# Fitting a helical minibinder to the putative hydrolase BPUM_0784

This site on the putative metal-dependent hydrolase BPUM_0784 poses a problem of mixed chemistry. A histidine cluster lies beside aromatic side chains, exposed backbone and charges of both signs, so a binder has to cover greasy surface without stranding polar groups. The binder here has 64 residues in three helices, with helix 2 lying along the site.

Target sequence: MTSLQYPIGLYGPVENKTKEQLEAWIDQLAEIPQQYEAVTNQLTDAQLDTPYRTGGWTVRQLIHHVADSHLNAYLRFKLALTEETPHIRPYDQAGFAELPDSKAPISLSLPFISSLHRRWVTLLRGMTAEDFTASYYHPADQQTVSLYDATGMYVWHSTHHLAHITELIKRNQWN

Starting binder: MLTAEQIRARFAELIDKGASDDEVLMYFARVRQYIFDNPNSLSAEYERVLRELEAEFEEILEAQ

The two are predicted to dock like this:
Amino acid sequence: MTSLQYPIGLYGPVENKTKEQLEAWIDQLAEIPQQYEAVTNQLTDAQLDTPYRTGGWTVRQLIHHVADSHLNAYLRFKLALTEETPHIRPYDQAGFAELPDSKAPISLSLPFISSLHRRWVTLLRGMTAEDFTASYYHPADQQTVSLYDATGMYVWHSTHHLAHITELIKRNQWN
Amino acid sequence: MLTAEQIRARFAELIDKGASDDEVLMYFARVRQYIFDNPNSLSAEYERVLRELEAEFEEILEAQ
């Protein structure tokens, strides 16, 4: 039985940090925007405003959240590549999801996610193996995160929220 | 090096501030990767703590 909260399970740590795994993740990030567009392009406003679980975000909020989250991730990658283990700024995700632009049509964020991922993937494909060992420090969590691990975490994050939407569609028989 | 008390305290902070599901799950992801990358004599305790907090989080969400 698939959990509403984690339909693809929790993130599992990567034990063998191979180049092949990294390349597969980068290819997945390149495909993510089209996958979001495909699953949402026929949804009505009522469907978009349905939460993926009781008390959770709506599909509309999820789309705008992915834009916000991946913008922050992209900038953190650049900070880690240009500074020595920079302290990144956490942001209030729940607060962001309540702002007026998170209530906008998803057409505001879908092209943004597409352009952002194209630029992010361009960066990733130009990075050396040494570049992926760069890291940033998350001060609230007291955790250092390598760019290798961050790449995998954001593939999981993308797939995690995509599954929230696809499982909601399936559960409600909207297709 | 993170301690079990630090992990518990951060989880409590996330819950107290009303953090999103995403923020809590991303924290769990970072801790799980840390535990995996830094094995020591306390690794079993860290794994037990993380599983306990994951179960507590699930209970919190089910109560909503």

Nothing here is measured in a lab: the structures and the effect of every mutation are computed predictions. Each variant is built on the running best and compared with it, and all mutations are in the binder.

## Helix 2 and the neighboring face of helix 3

With Q33N and E58P together, computed binding goes down sharply. The variant cannot be placed reliably on the target, so only the old contacts offer clues. Binder Q33 hydrogen bonds to target Y11 and the V14 backbone while resting against P13, D149 and M153, and a shorter asparagine may not span that gap. Binder E58 only grazes target Y6, but a proline there could distort helix 3. Either could be responsible.

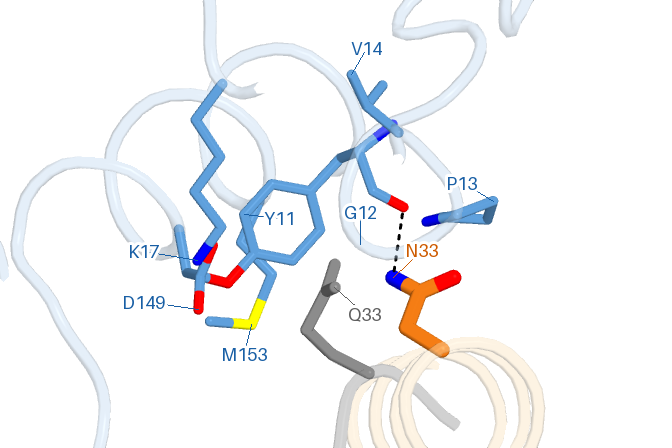
Q33N near target Y11, P13, V14, D149 and M153, with the old side chain gray, the new one orange and target residues blue. In every panel, a dashed line is a polar contact in that particular model; the text goes by what most predictions agree on, which may be fewer bonds.

Combining L25F, E58N and Q64E leaves predicted binding essentially unchanged. At position 25 of helix 2, phenylalanine keeps leucine's contacts with target Y6 and W156 and also reaches Q5 and H160. Binder N58 hydrogen bonds to target Q5, and E64, at the binder's end, turns a hydrogen bond with target R53 into a salt bridge. Meanwhile binder Q33 loses its bond to the target V14 backbone. The added contacts bring no net gain, and the starting design remains the running best.

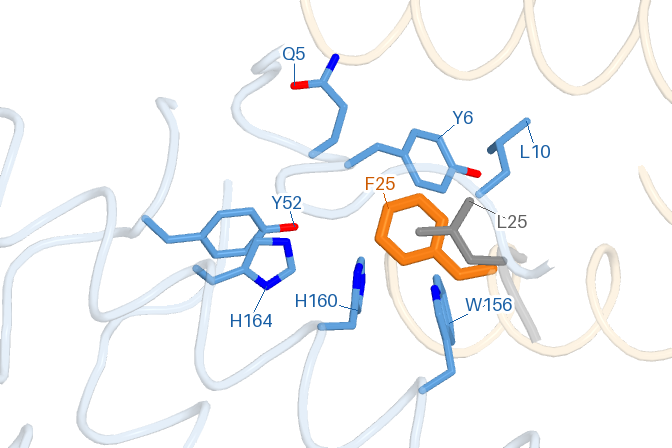
L25F among target Q5, Y6, W156 and H160.

E54Q, on helix 3, is predicted to be tolerated, with no real gain. The neutral amide lies against target L10 just as the acid does, which suggests that this contact does not need the charge. Small gains and losses appear elsewhere in the interface, and the mutation is not kept.

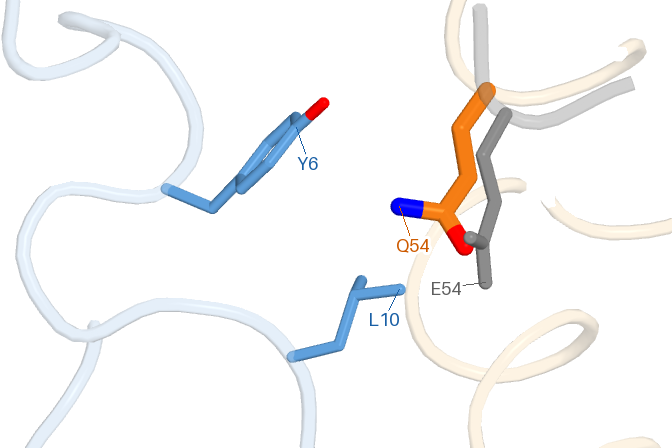
E54Q beside target Y6 and L10.

The modelled interface deteriorates when L25N, Y27H and F36W go into helix 2. Binder N25 hydrogen bonds to target Y6 but gives up W156, H27 adds a hydrogen bond to target D141, and W36 trades side-on contact with target V14 for a bond to its backbone. Nearby, binder M26 loses target W156 and H157, and binder D22 loses its bond to target Q93. The new polar contacts may be poor compensation for uncovering an aromatic patch, so the start stays in place.

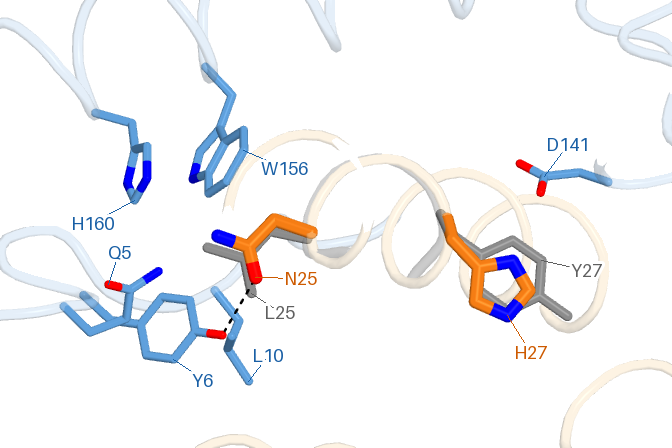
L25N and Y27H with target Y6, D141, W156 and H160.

## The middle and ends of helix 2

M26W alone is predicted to bind more tightly. Methionine in this position touches target Y154, W156 and H157, whereas tryptophan lies against M153, Y154 and H157. A broad, rigid indole plausibly fills this largely aromatic surface better than a thin, flexible chain. Binder R30 also gains a hydrogen bond to target H138, and Q33 settles against target Y11 while losing its bond to the V14 backbone. This variant becomes the running best.

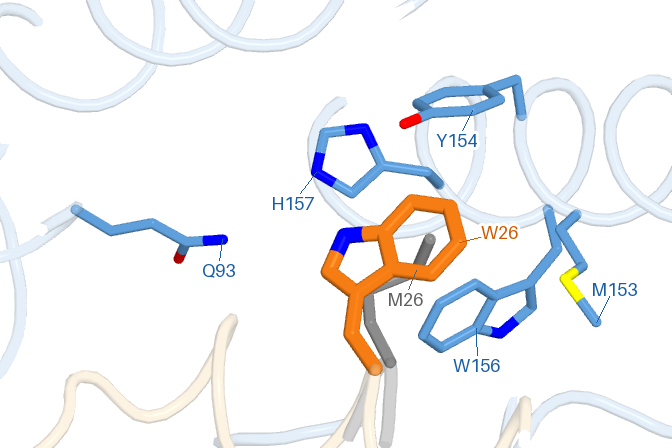
M26W among target M153, Y154, W156 and H157.

Computed binding holds steady with D16E and F36A. Position 16, on helix 1, has no lasting target contact with either acid. Near the end of helix 2, alanine keeps target P13 but gives up the phenyl ring's contacts with V14 and E15, and binder Q33 regains its bond to the V14 backbone. The large ring appears dispensable, though neither mutation is carried forward here.

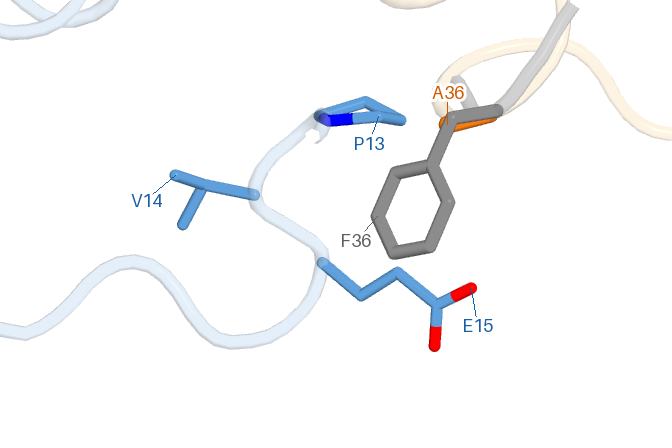
F36A facing target P13, V14 and E15.

For D21M, F28Y and R32W, predicted binding is far weaker, and no dependable complex emerges. Methionine cannot replace the hydrogen bond to target Y52 and the salt bridge to target R53 that binder D21 makes at the start of helix 2. Tryptophan may be too bulky where binder R32 lies on target P13 and bonds to the Y11 backbone, while binder F28 only brushes target L10. The blame cannot be divided among the three.

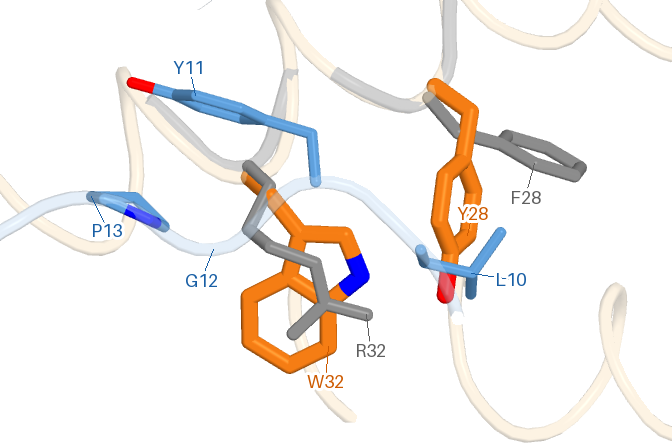
R32W and F28Y laid onto the earlier design's pose, near target L10, Y11, G12 and P13.

The pair D22N and Q33S is predicted to be severely damaging, leaving the binder's position uncertain. Binder D22 sits against target W57 and hydrogen bonds to H65, Q93, H157 and H161. Asparagine has nearly the same shape, but it removes the charge and swaps an acceptor for a donor, which may not suit the histidines. Serine at 33 is also probably too short to link target Y11 with D149 and M153, so there are two plausible causes.

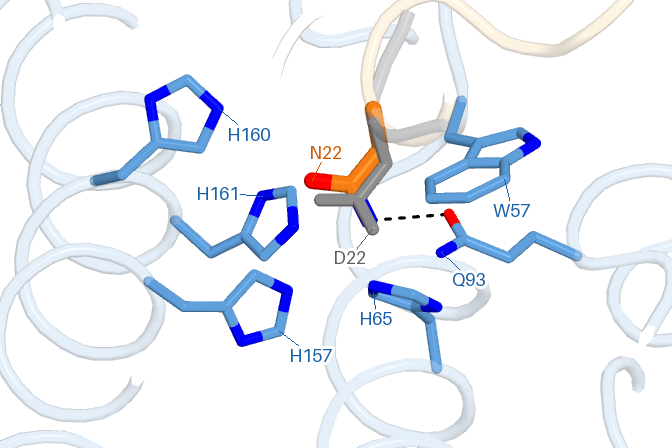
D22N among target W57, H65, Q93, H157 and H161.

Y27N, A29M and D37W together send computed binding far down, again without a trustworthy arrangement of the chains. In the running best, binder Y27 leans on target D141, A29 sits against target Y11, and D37 forms a salt bridge with target K17 despite the nearby negative charge of D149. Crowding at 29 and loss of that bridge are both reasonable suspects. The M26W design remains the running best.

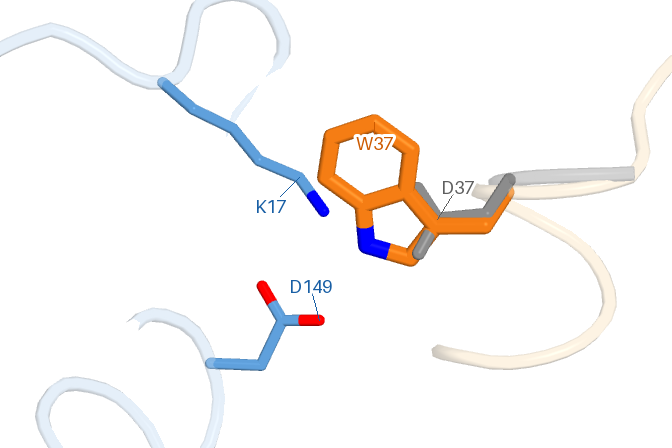
D37W laid onto the earlier design's pose, beside target K17 and D149.

## The edges of the interface

The modelled interface improves with F36A, Y46L and L61I. Binder A36 again keeps only target P13. On helix 3, position 46 has no stable target contact before or after, and I61 touches target Q5 and R53 just as leucine does. Elsewhere, binder R32 picks up target L10 and binder Y34 loses target Q143. These contacts do not explain the gain, and since F36A makes no difference when paired with D16E, it cannot simply take the credit. All three mutations join the running best.

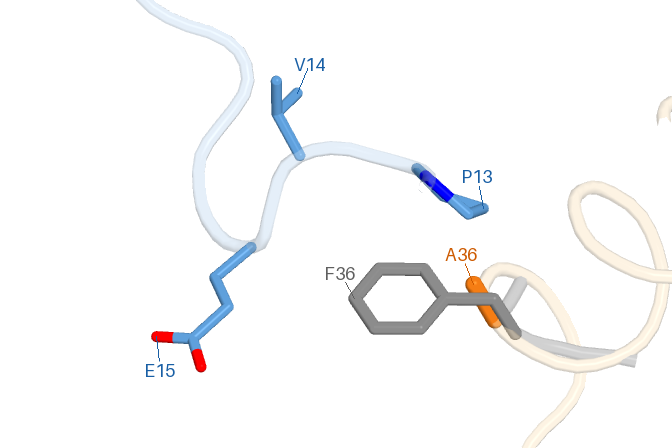
F36A next to target P13, V14 and E15.

A variant carrying L2K, F28Y and R32K is predicted to bind much more weakly. Near the binder's N-terminus, K2 turns a glancing contact into hydrogen bonds with target Q143 and the D141 backbone. Binder Y28 still only skims target L10, and K32 keeps P13 and bonds to the Y11 backbone but loses L10. Binder R30 also shifts, exchanging its packing against target Q143 for a backbone hydrogen bond and touching M153. These modest changes do not readily account for so large a drop, and the variant is set aside.

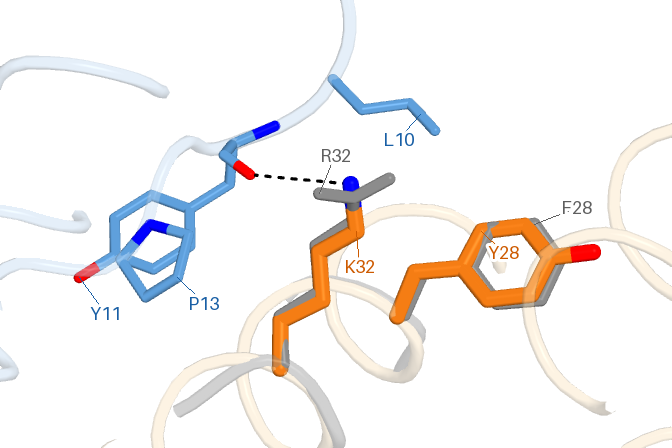
R32K and F28Y near target L10, Y11 and P13.

## The histidine cluster and the strand beside it

D22E, L25Q and D37H make predicted binding far weaker, with no reliable docked structure. Glutamate keeps the charge at 22, but its extra methylene may push the carboxylate out of register with the target histidines. Glutamine also puts a polar group where binder L25 covers target Y6 and W156, and histidine probably forfeits the salt bridge to target K17. Any of these could contribute.

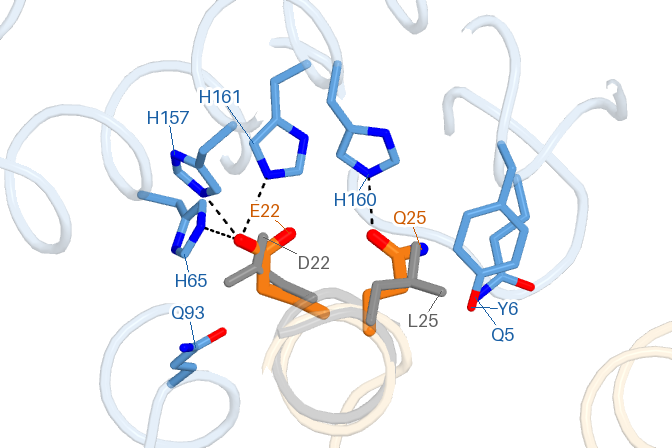
D22E and L25Q with target Y6, H65, Q93, H157 and H161.

E23D with Y27H is predicted to be tolerated, leaving the running best as it is. Binder E23 bonds to target Q93 through its backbone, and D23 both bonds to and rests against that residue. Binder H27 replaces tyrosine's packing against target D141 with a hydrogen bond, while binder R10 loses its bond to the target A140 backbone. This hints that the earlier loss with L25N, Y27H and F36W owes more to the other two mutations.

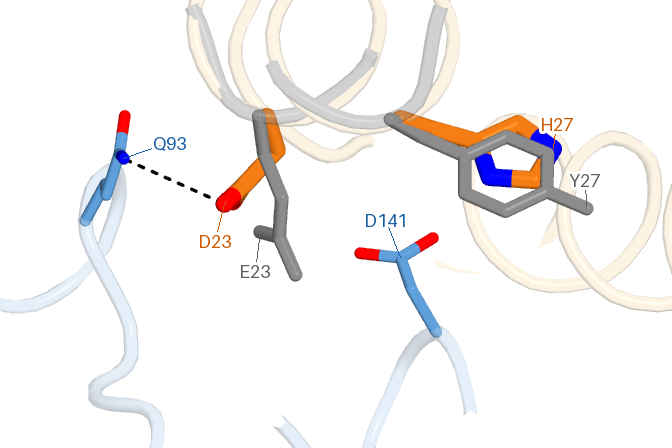
E23D and Y27H beside target Q93 and D141.

Computed binding falls steeply with D22S and F57Q. Binder S22 still touches target W57 and bonds to H65 and Q93, but no longer reaches H157 or H161. On helix 3, Q57 gains a hydrogen bond to target Y6 where phenylalanine has no persistent contact, and binder R30 loses its bond to target H138. Every variant that replaces D22 fares much worse, which points to aspartate's combination of length and charge, although each carries other mutations too.

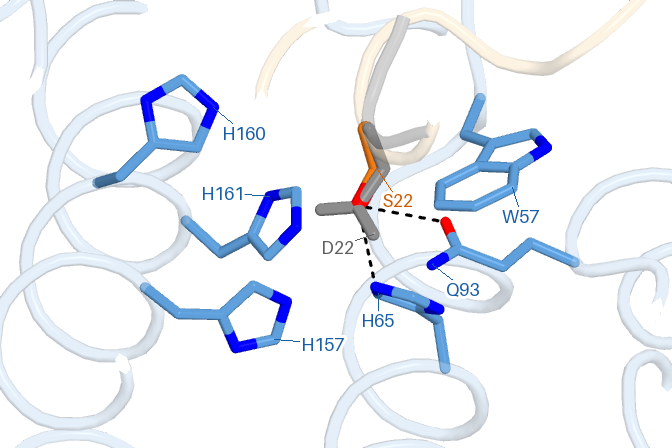
D22S among target W57, H65, Q93, H157 and H161.

On its own, R30G is predicted to be highly damaging. The arginine, in the middle of helix 2, forms a salt bridge with target D141, hydrogen bonds to H138 and stretches across Q143 and V145. Glycine leaves only faint contact with target Q143 and M153, and may also loosen the helix. The arginine's contacts seem to far outweigh any repulsion from nearby target R76, so it stays.

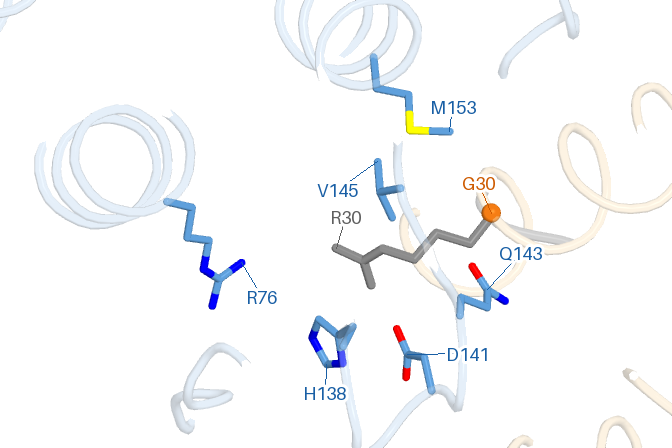
R30G with target R76, H138, D141, Q143, V145 and M153.

## The binder's loop and helix 3

With P39K and E54Q, predicted binding is stronger. Proline in the loop after helix 2 makes no sustained target contact, whereas lysine forms a salt bridge with target E15. Binder Q54 keeps target L10 and now also touches and hydrogen bonds to Y6, and binder F57 closes against that same tyrosine. E54Q alone is neutral in the starting design, so the lysine is a tempting explanation, but the amide's contacts differ here and either or both could matter. Both are kept.

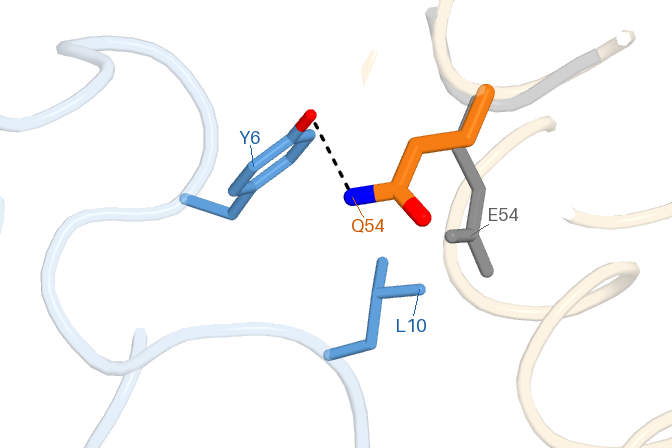
E54Q with target Y6 and L10.

## What this target wants from a binder

That variant is the overall best, carrying M26W, F36A, P39K, Y46L, E54Q and L61I. Its interface is modelled with confidence, and it is predicted to bind much more tightly than the start.

Final binder: MLTAEQIRARFAELIDKGASDDEVLWYFARVRQYIADNKNSLSAELERVLRELQAEFEEIIEAQ

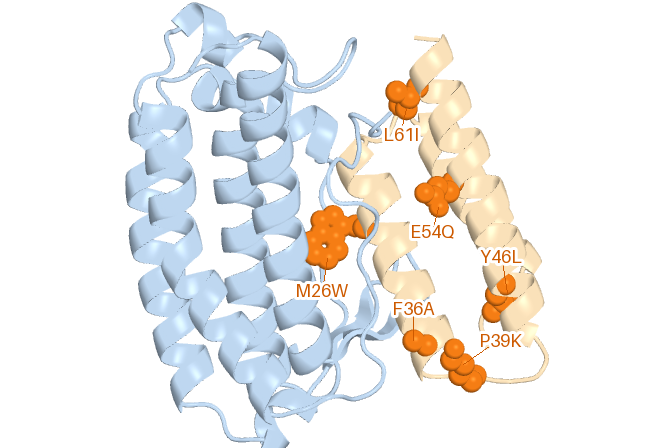
The whole final complex, with the target pale blue, the binder pale orange and side chains that differ from the start as orange spheres.

The predictions favor an interface carried by helix 2. The clearest evidence, from single mutations, supports tryptophan at binder position 26 against target M153, Y154 and H157, and arginine at 30 reaching target H138 and D141. Combined mutations suggest keeping aspartate at 22 for the histidine cluster, a hydrophobic residue at 25 over target Y6 and W156, and glutamine at 33 for target Y11.

Around that core, the favored design pairs binder D21, D37 and K39 with target R53, K17 and E15 respectively, keeps R32 along target P13, and sets Q54 against target Y6. Alanine is enough at 36, and positions 23 and 27 accept aspartate and histidine.

The predictions argue against stripping the side chain from 30 and, less directly, against changing the length or charge at 22, shortening 33, making 25 polar, adding bulk at 29, altering 28 and 32 together, or putting proline in helix 3. Extra hydrogen bonds at the rim are no guarantee of stronger predicted binding, especially when contacts in the core are lost.